# Exploring a nanobody's interface with NAD(+) synthetase

The target is a bacterial NH(3)-dependent NAD(+) synthetase.

Target sequence: MRDRAREAGARGGVFGLSGGLDSALVLALAKKAYGRECLALIMPCHSLQEDVDDALDLARLFDCPYRVVDLGPAYDALLASFRDAGVPRVSESSLAEANLKPRLRMATWYYYASLMNYLVVGCSNRDELYVGYTTKHGDSGVDIMPLANLTKAEVKRMAAFLGVPERIVERVPSAGLWKGQTDEEEMGITYRDLDSYLLGQPVSDEAREKIERRHRNSEHKRRMPPVPDKF

Starting nanobody, numbered sequentially along the chain: QVQLQESGGGLVQPGGSLRLSCAASGRTSGMQTVSWFRQAPGKEREFVAVALLVLGLTFYADSVQGRFTVSRDDAKNTVYLQMNSLKPEDTAVYYCAINVRPGPGVFETYWGQGTQVTVSS

Computed backbone of the complex, before any changes:
């Protein structure tokens, strides 16, 4: 009953389109499910122009309605406000600043979801969720996660089948946080090893330890916030 | 907590059919996907099919496209995998998995224990 009430009240789907593989697959799936009742949001935040151009190409290829929302100015304004209020002197502020970008995108896609009465469609896959390679309340702040049970290899296969261009399917995975950034360098884990681990295949002791440590350390990203036991 | 029970496996001749069931019990509100995987002896677990429940789409591995069909019975919280035109290559333990989001920011995946399918003349 509750799920049908939500479905009956939602007209379509809205999602972020980054120019990367996972969002391209979501574009293909959402277009197939919702037809004209989908909205791709291309939300550069000091992003590489190549990624923006790829996102535009994808939206046009799948004939999906889209909007380009440049979040760079909003991001800069927020950082200026934080600096004016005082920022603790720490050597690791770059991660906090990087994580602000997915959170601004999350706020944006929920603004459009509310206006359009659409569900927010997330792009996270099984690999990312298992090791917590997500921004809490950022890219995980969505209504549905159609890729959640799929490994990276399976995402690649589905995307290719649905017509995502090879240059995007075969690109080295990147969050686009800075020039030269790759997922595998940032995680210290290859998707090949992570897929193998998730599929029950042997991996080196080093890879297993890294995977299991990241899984343990990110459990809070996969759970409800704790509640008191006094009820 | 969600529990999954697969059933319907067995021995069948090539060209035959089987229907696998994945019955879900417990706190199943917020189910988003139901997936089928299989694992043959000495091989990696491979994707077979996924039903994207909210999107209303199904997707199949190339090796089973046109032969396997996913369906469901919402009244029984059960998902089916209809396997037709079975081949010896389809021999494996078949697993179902579900993705549940009971609330904002919460993701949980549950796996069944598997059911054996053997295709042999």
């Amino acid at each position: 009953m509750r799920d049908r009430a939500r479905e009956a009240g939602a007209r379509g789907g809205v999602f972020g389109l980054s120019g990367g593989l996972d969002s391209a697959l979501v574009l293909a799936l959402a277009k197939k499910a919702y037809g004209r009742e989908c909205l791709a949001l291309i939300m550069p935040c000091h992003s590489l122009q190549e990624d923006v151009d790829d996102a535009l190409d994808l939206a046009r290829l799948f004939d999906c309605p889209y909007r380009v929302v440049d979040l760079g100015p909003a991001y800069d304004a927020l950082l200026a406000s934080f600096r004016d209020a005082g920022v603790p002197r720490v050597s690791e502020s770059s991660l906090a600043e990087a994580n602000l970008k997915p959170r601004l995108r999350m706020a944006t896609w929920y603004y459009y979801a509310s206006l359009m009465n659409y569900l927010v469609v997330g792009c996270s896959n099984r690999d990312e969720l298992y090791v917590g390679y997500t921004t809490k309340h950022g890219d995980s702040g969505v209504d549905i996660m159609p890729l959640a049970n799929l490994t990276k290899a399976e995402v690649k296969r589905m995307a290719a089948f649905l017509g995502v261009p090879e240059r995007i399917v075969e690109r080295v995975p990147s969050a686009g946080l800075w020039k030269g950034q790759t997922d595998e360098e940032e995680m210290g884990i290859t998707y090949r090893d992570l897929d193998s681990y998730l599929l029950g295949q042997p991996v080196s002791d080093e890879a297993r330890e890294k995977i299991e440590r990241r899984h343990r350390n990110s459990e809070h990203k996969r759970r409800m916030p704790p509640v008191p036991d006094k009820f | 907590q969600v529990q999954l029970q697969e059933s319907g496996g067995g021995l069948v001749q090539p060209g035959g059919s089987l229907r696998l069931s994945c019955a879900a019990s417990g706190r199943t509100s917020g189910m988003q996907t139901v997936s089928w995987f299989r694992q043959a002896p000495g091989k990696e677990r491979e994707f077979v099919a996924v039903a994207l429940l909210v999107l209303g789409l199904t997707f199949y591995a190339d090796s089973v496209q046109g032969r396997f069909t996913v369906s469901r019975d919402d009244a029984k919280n059960t998902v089916y995998l209809q396997m037709n035109s079975l081949k010896p290559e389809d021999t494996a333990v078949y697993y179902c998995a579900i993705n549940v989001r009971p609330g904002p920011g919460v993701f949980e995946t549950y796996w069944g224990q598997g059911t054996q399918v053997t295709v042999s003349s």

All structures and binding changes described here are computed predictions, not laboratory measurements.

## The CDR2 and CDR3 surfaces

In CDR2, the binder's Phe59 rests against the target's Met158. What does the swap Phe59Lys do?

Result: Predicted affinity falls sharply, and the mutant has no reliable bound position. A charged amine is probably a poor substitute for an aromatic ring beside a nonpolar methionine. Phe59 stays.

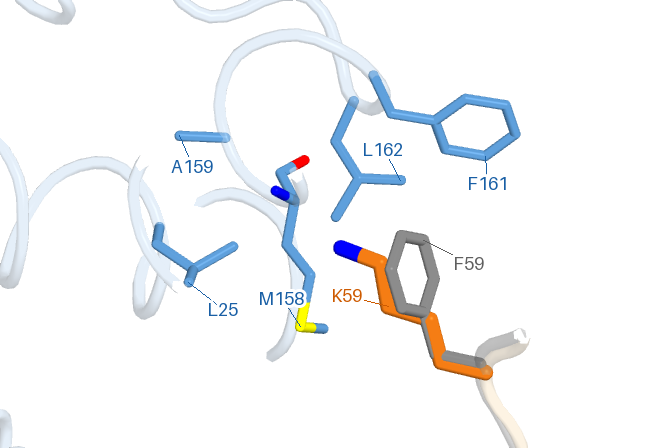
Phe59Lys is laid onto the earlier design's pose, with the old side chain gray, the new one orange, and target residues including Met158, Phe161 and Leu162 blue. Only one of the repeated predictions is pictured each time, with dashes for its possible hydrogen bonds; the description keeps to bonds found in a majority of the models.

In CDR3, the binder's Gly103 grazes target Met224, while its Phe107 lies against target Leu129. How do Gly103Ser and Phe107Pro fare together?

Result: The pair is predicted to be strongly deleterious and is dropped. No dependable complex emerges. Proline removes an aromatic surface and both swaps restrict the backbone, so either could be responsible.

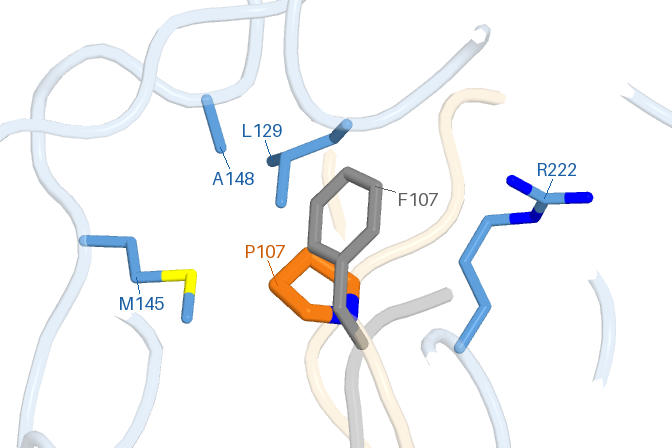
Phe107Pro is shown with target Leu129, Met145, Ala148 and Arg222.

The binder's Leu55, in CDR2, sits among target Ala33, Tyr34, Ile144 and Pro146. What happens with Leu55Met?

Result: Predicted affinity increases, making this the best design so far. Met55 keeps those partners and adds target Leu29 and Ala30, while binder Val106 picks up target Arg222. The longer, unbranched side chain probably reaches further across this hydrophobic patch.

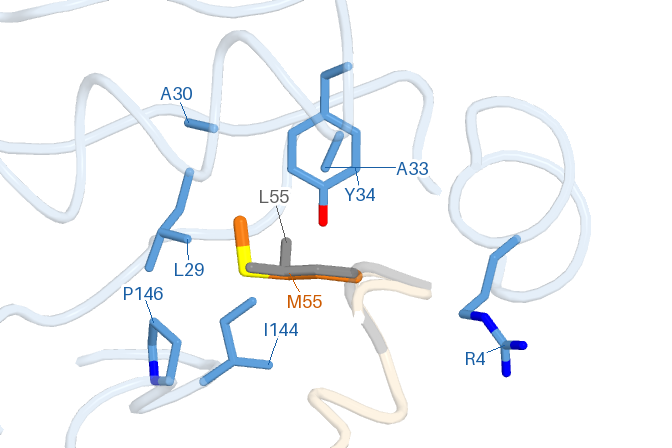
Leu55Met appears among target Leu29, Ala30, Ala33, Tyr34, Ile144 and Pro146.

## CDR1 and the target backbone

The binder's Gln32 touches target Ile144 and hydrogen bonds to the backbone of target Met145. How does Gln32Tyr compare?

Result: The swap is predicted to impair binding, so Gln32 stays. Tyrosine touches both residues but lacks the backbone bond, for which glutamine's amide seems better suited. Nearby contacts also rearrange: binder Thr33, for example, loses target Pro146 and Asn149, while binder Asn99 gains a hydrogen bond to that asparagine.

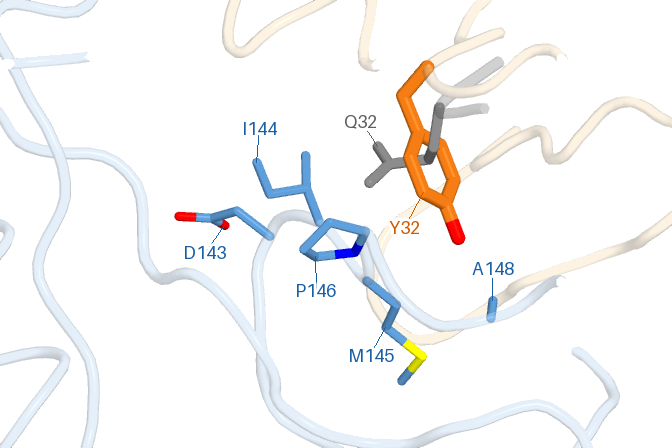
Gln32Tyr is shown beside the target loop residues Asp143 to Pro146 and Ala148.

## Along CDR3 and across to CDR2

The binder's Ile98 and Gly103, both in CDR3, only brush target Asn149 and Met224, respectively. What follows from Ile98Leu with Gly103Glu?

Result: Predicted affinity decreases greatly, and neither swap is kept. Glu103 settles against target Met224, but Leu98 has no lasting contact. Binder Arg45, Asn99 and Pro102 lose target Leu199, Ala148 and Met224, respectively. The loop may be changing shape, though the cause cannot be assigned to either swap.

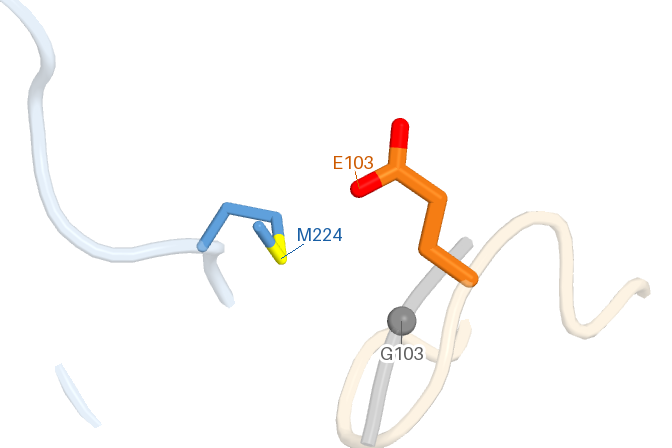
Gly103Glu is drawn with target Met224.

Further along CDR3, the binder's Val106 nestles against target Arg222, Arg223 and Met224. What is the effect of Val106Thr, which trades a methyl group for a hydroxyl?

Result: The predicted effect is negative, and valine stays. Thr106 retains only Met224. Among other shifts, binder Arg101 loses its salt bridge to target Asp143. Since the two side chains have similar shapes, the added polarity is the likely problem.

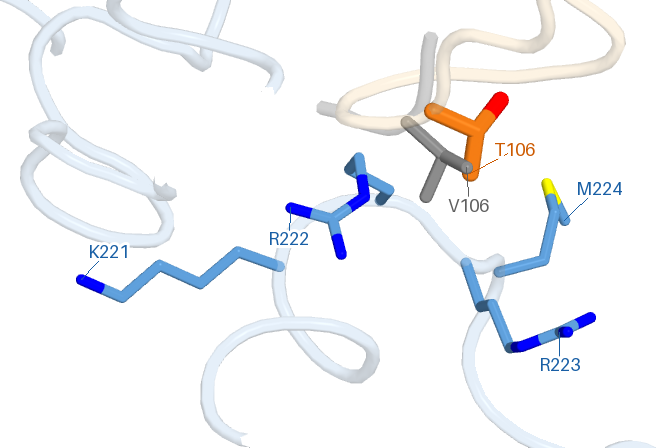
Val106Thr appears beside target Lys221, Arg222, Arg223 and Met224.

The binder's Leu53, in CDR2, has no consistent partner, and its Thr109, in CDR3, skims target Ala148 and Asn149. What do Leu53Phe and Thr109Arg do together?

Result: They are predicted to impair binding severely and are discarded. The mutant cannot be placed reliably on the target. Both swaps add bulk and one adds charge, which might disturb the fit, but there are no new contacts to judge by.

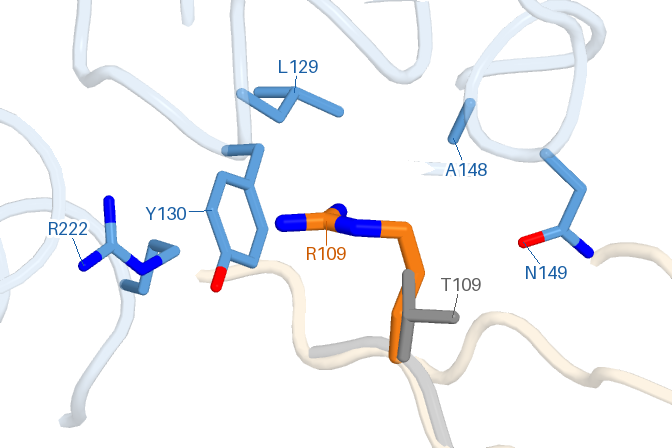
Thr109Arg is shown with target Leu129, Tyr130, Ala148, Asn149 and Arg222.

In CDR2, the binder's Leu52 touches target Leu29 and Pro146. In CDR3, its Arg101 forms a salt bridge with target Asp143 and hydrogen bonds to the backbone of target Val142. How does a mutant with Leu52Trp and Arg101Lys fare?

Result: Predicted affinity rises, and both swaps carry forward. Trp52 keeps leucine's partners, reaches target Met158 and hydrogen bonds to the backbone of target Pro146. Lys101 still touches Asp143 but makes neither of arginine's polar links. Elsewhere, binder Phe59 trades target Leu29 for Phe161, and binder Thr33 loses target Pro146 and Asn149. Tryptophan's broad ring and NH donor may outweigh the losses, although this pair alone cannot separate the two effects.

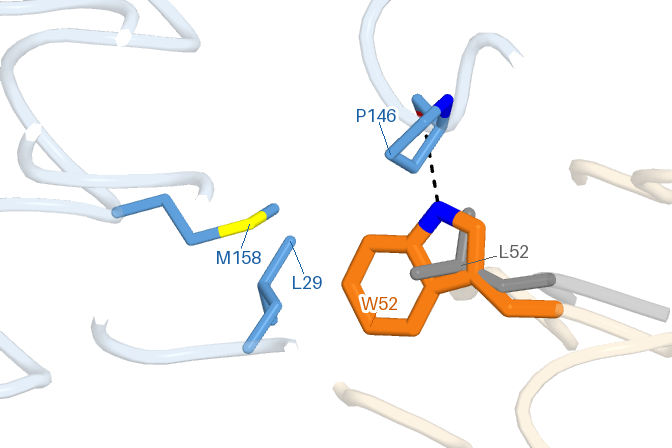
Leu52Trp is drawn among target Leu29, Pro146 and Met158.

In the best design so far, the binder's Thr109 hydrogen bonds to target Asn149. What happens when Thr109Ser removes its methyl group?

Result: The swap is predicted to be beneficial and is kept. Ser109 makes the same hydrogen bond, and binder Arg45 comes near the like-charged target Arg126. These contacts do not explain the gain, though a smaller side chain may fit more easily here.

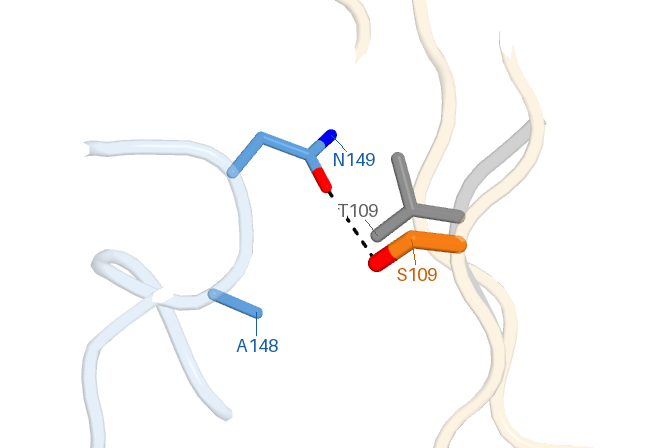
Thr109Ser appears next to target Ala148 and Asn149.

## The target helices and the loop around Pro146

The binder's Leu57, in CDR2, lies along a target helix at Leu29, Lys32 and Ala33. What does moving its branch point with Leu57Ile do?

Result: The swap is predicted to be neutral, so Leu57 remains. Isoleucine meets the same residues, suggesting that this surface accepts either hydrophobic shape.

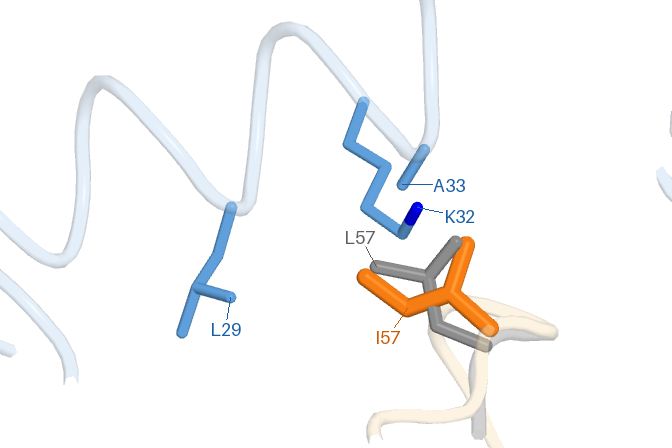
Leu57Ile is shown against target Leu29, Lys32 and Ala33.

At the start of CDR3, the binder's Ile98 grazes target Asn149, and its Asn99 lightly touches target Met145, Ala148 and Asn149. What comes of Ile98Val with Asn99Leu?

Result: The pair is predicted to improve binding and joins the best design so far. Val98 remains at the fringe, while Leu99 sits firmly against target Met145 and Ala148. Binder Arg45 is also no longer close to target Arg126. Matching leucine to nonpolar neighbors is a plausible reason, but neither swap is tested alone.

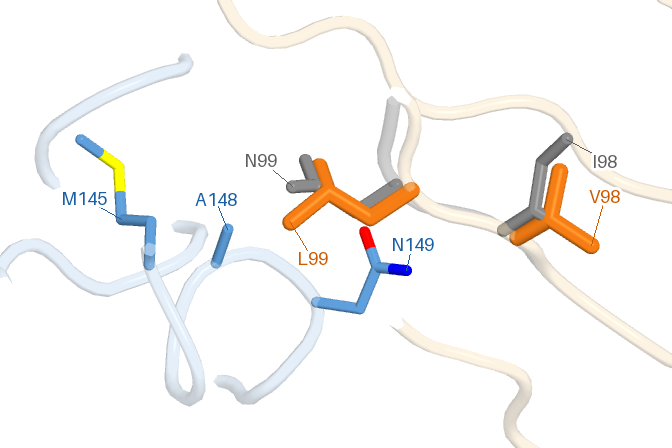
Asn99Leu and Ile98Val are drawn with target Met145, Ala148 and Asn149.

In CDR2, the binder's Trp52 spans target Leu29, Pro146 and Met158 and bonds to the proline's backbone, while its Val54 leans on target Ile144. How do Trp52Tyr and Val54Tyr fare?

Result: Predicted affinity falls steeply, and both swaps are rejected. The nanobody shifts position, leaving Tyr52 just brushing target Leu150 and Met158 and Tyr54 without a stable partner. Binder Phe47 also loses Met158. Removing the indole, enlarging position 54, or both may unseat the loop.

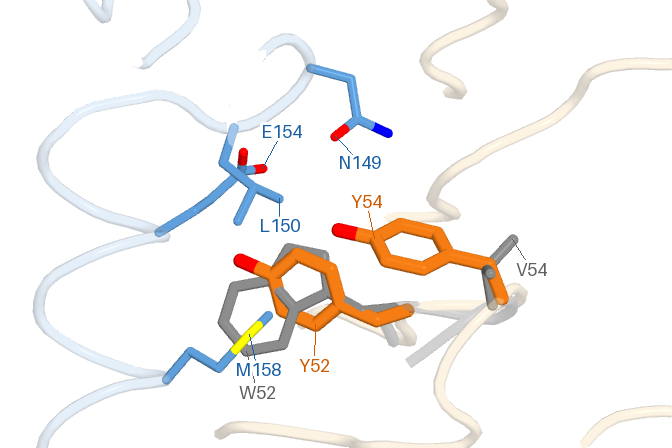
Val54Tyr and Trp52Tyr are shown with the old binder laid onto the new pose, near target Asn149, Leu150, Glu154 and Met158.

## The edges and center of the CDR2 and CDR3 contacts

The binder's Leu53 makes no regular contact from CDR2, and its Gly105, in CDR3, only skims target Ser140. What is the effect of Leu53Arg with Gly105Asp?

Result: The predicted effect is strongly negative, and the pair is set aside. With no trustworthy bound arrangement, the cause is uncertain. Either new charge might be hard to accommodate or might alter the shape of its loop.

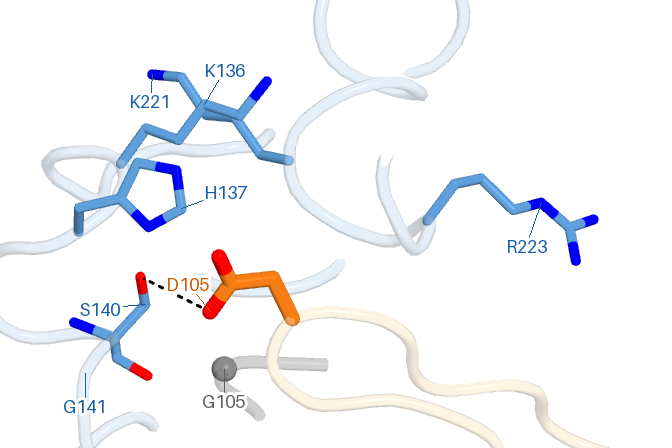
Gly105Asp appears with target residues including Lys136, Ser140, Gly141 and Arg223.

The binder's Trp52 touches target Leu29, Pro146 and Met158 and hydrogen bonds to the Pro146 backbone. What does Trp52Ile do on its own?

Result: Predicted affinity decreases, so tryptophan stays. Ile52 still touches Leu29 and Pro146 but loses Met158 and the hydrogen bond. Binder Phe47 also loses target Met158, and binder Phe59 trades target Phe161 back for Leu29. This suggests that tryptophan's reach and donor group matter beyond simple hydrophobicity.

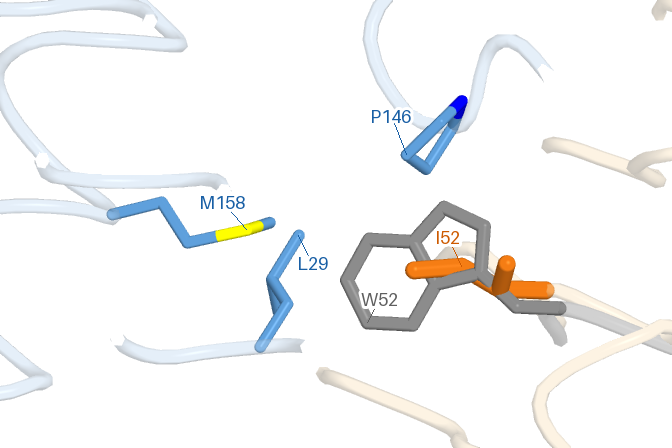
Trp52Ile is drawn with target Leu29, Pro146 and Met158.

The binder's Gly105 has only a glancing contact with target Ser140. What happens when Gly105His gives it a side chain?

Result: Predicted affinity is essentially unchanged, and glycine is retained. Histidine touches Ser140 just as lightly, so this position apparently has room for a larger residue without gaining from it.

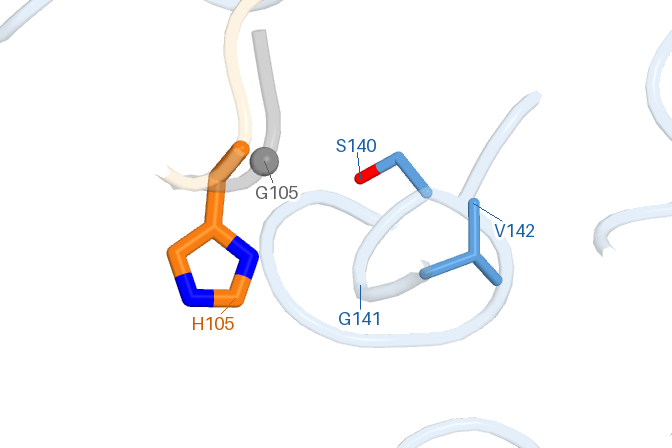
Gly105His is shown near target Ser140, Gly141 and Val142.

The binder's Leu53 still has no steady partner on the target. How does Leu53Ile compare?

Result: The predicted effect is neutral, and Leu53 stays. Isoleucine likewise finds no lasting contact, although binder Arg45 regains target Leu199. A conservative swap probably matters little where the side chain is so loosely involved.

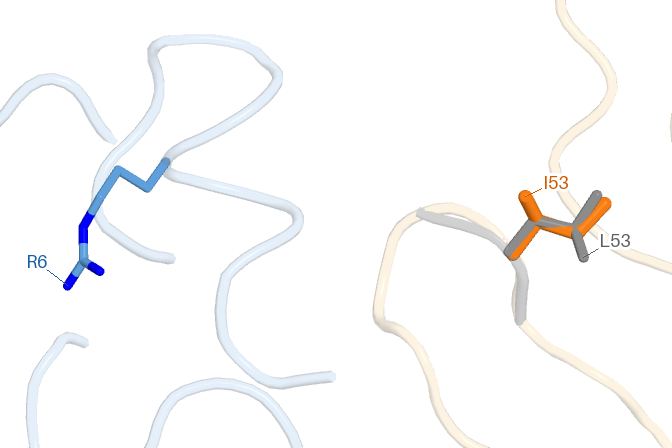
Leu53Ile is drawn with target Arg6.

The binder's Met55 covers target Leu29, Ala30, Ala33, Tyr34, Ile144 and Pro146, while its Val98 brushes target Asn149. What do Met55Ile and Val98Glu do together?

Result: The pair is predicted to be deleterious and is not kept. Ile55 holds only Ala33 and Tyr34, and Glu98 stays in faint contact with Asn149. Isoleucine probably lacks methionine's reach, as leucine does, though the new charge could also contribute.

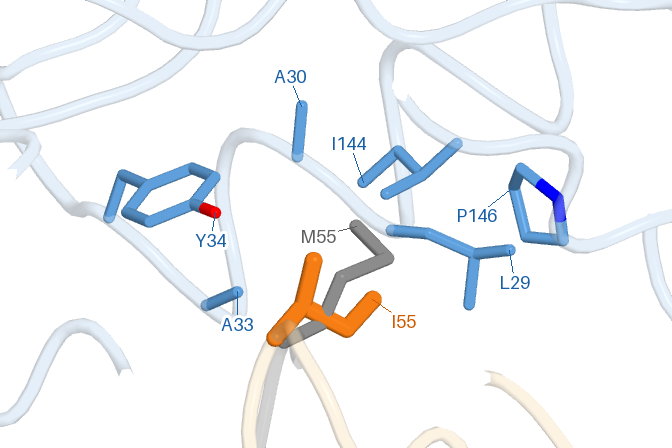
Met55Ile appears among target Leu29, Ala30, Ala33, Tyr34, Ile144 and Pro146.

## The whole interface

The best design overall carries Leu52Trp, Leu55Met, Ile98Val, Asn99Leu, Arg101Lys and Thr109Ser. Its predicted binding is far better than that of the starting nanobody, and its interface is modelled with confidence.

Final sequence: QVQLQESGGGLVQPGGSLRLSCAASGRTSGMQTVSWFRQAPGKEREFVAVAWLVMGLTFYADSVQGRFTVSRDDAKNTVYLQMNSLKPEDTAVYYCAVLVKPGPGVFESYWGQGTQVTVSS

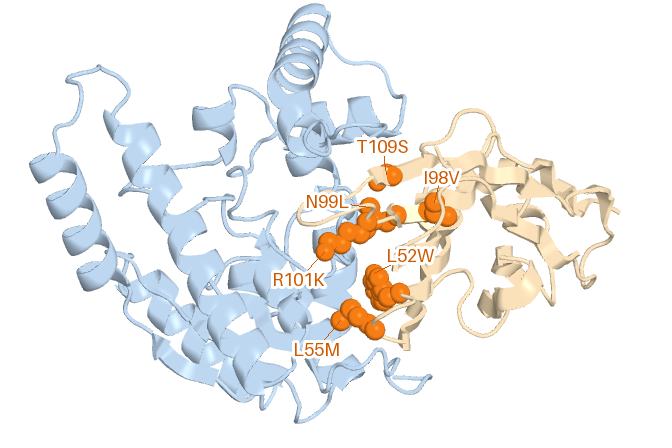
The final complex shows the target in pale blue and the binder in pale orange, with side chains that differ from the start as orange spheres.

The predictions favor a hydrophobic CDR2 covering target Leu29, Ala33, Ile144, Pro146 and Met158. Binder position 52 does best with tryptophan, which offers both a broad surface and a hydrogen bond to the target backbone, and position 55 with a long, flexible methionine. Around them, binder Val54 touches target Ile144, position 57 accepts leucine or isoleucine, and Phe59 covers target Met158, Phe161 and Leu162.

Along the target loop from Val142 to Asn149, the favored design mixes polar and nonpolar side chains. Binder Gln32 bonds to the backbone, the small Ser109 bonds to target Asn149, and binder Leu99 and Phe107 supply hydrophobic surface. Nearby, binder Val106 meets target Arg223 and Met224.

The single swaps argue against lysine at binder position 59, tyrosine at 32, threonine at 106 and isoleucine at 52. Paired swaps give less specific warnings about replacing Gly103, putting proline at 107, and adding bulk or charge at 53, 54 or 109. Overall, the predictions favor filling out the hydrophobic patches while preserving the hydrogen bonds made by binder positions 32, 52 and 109.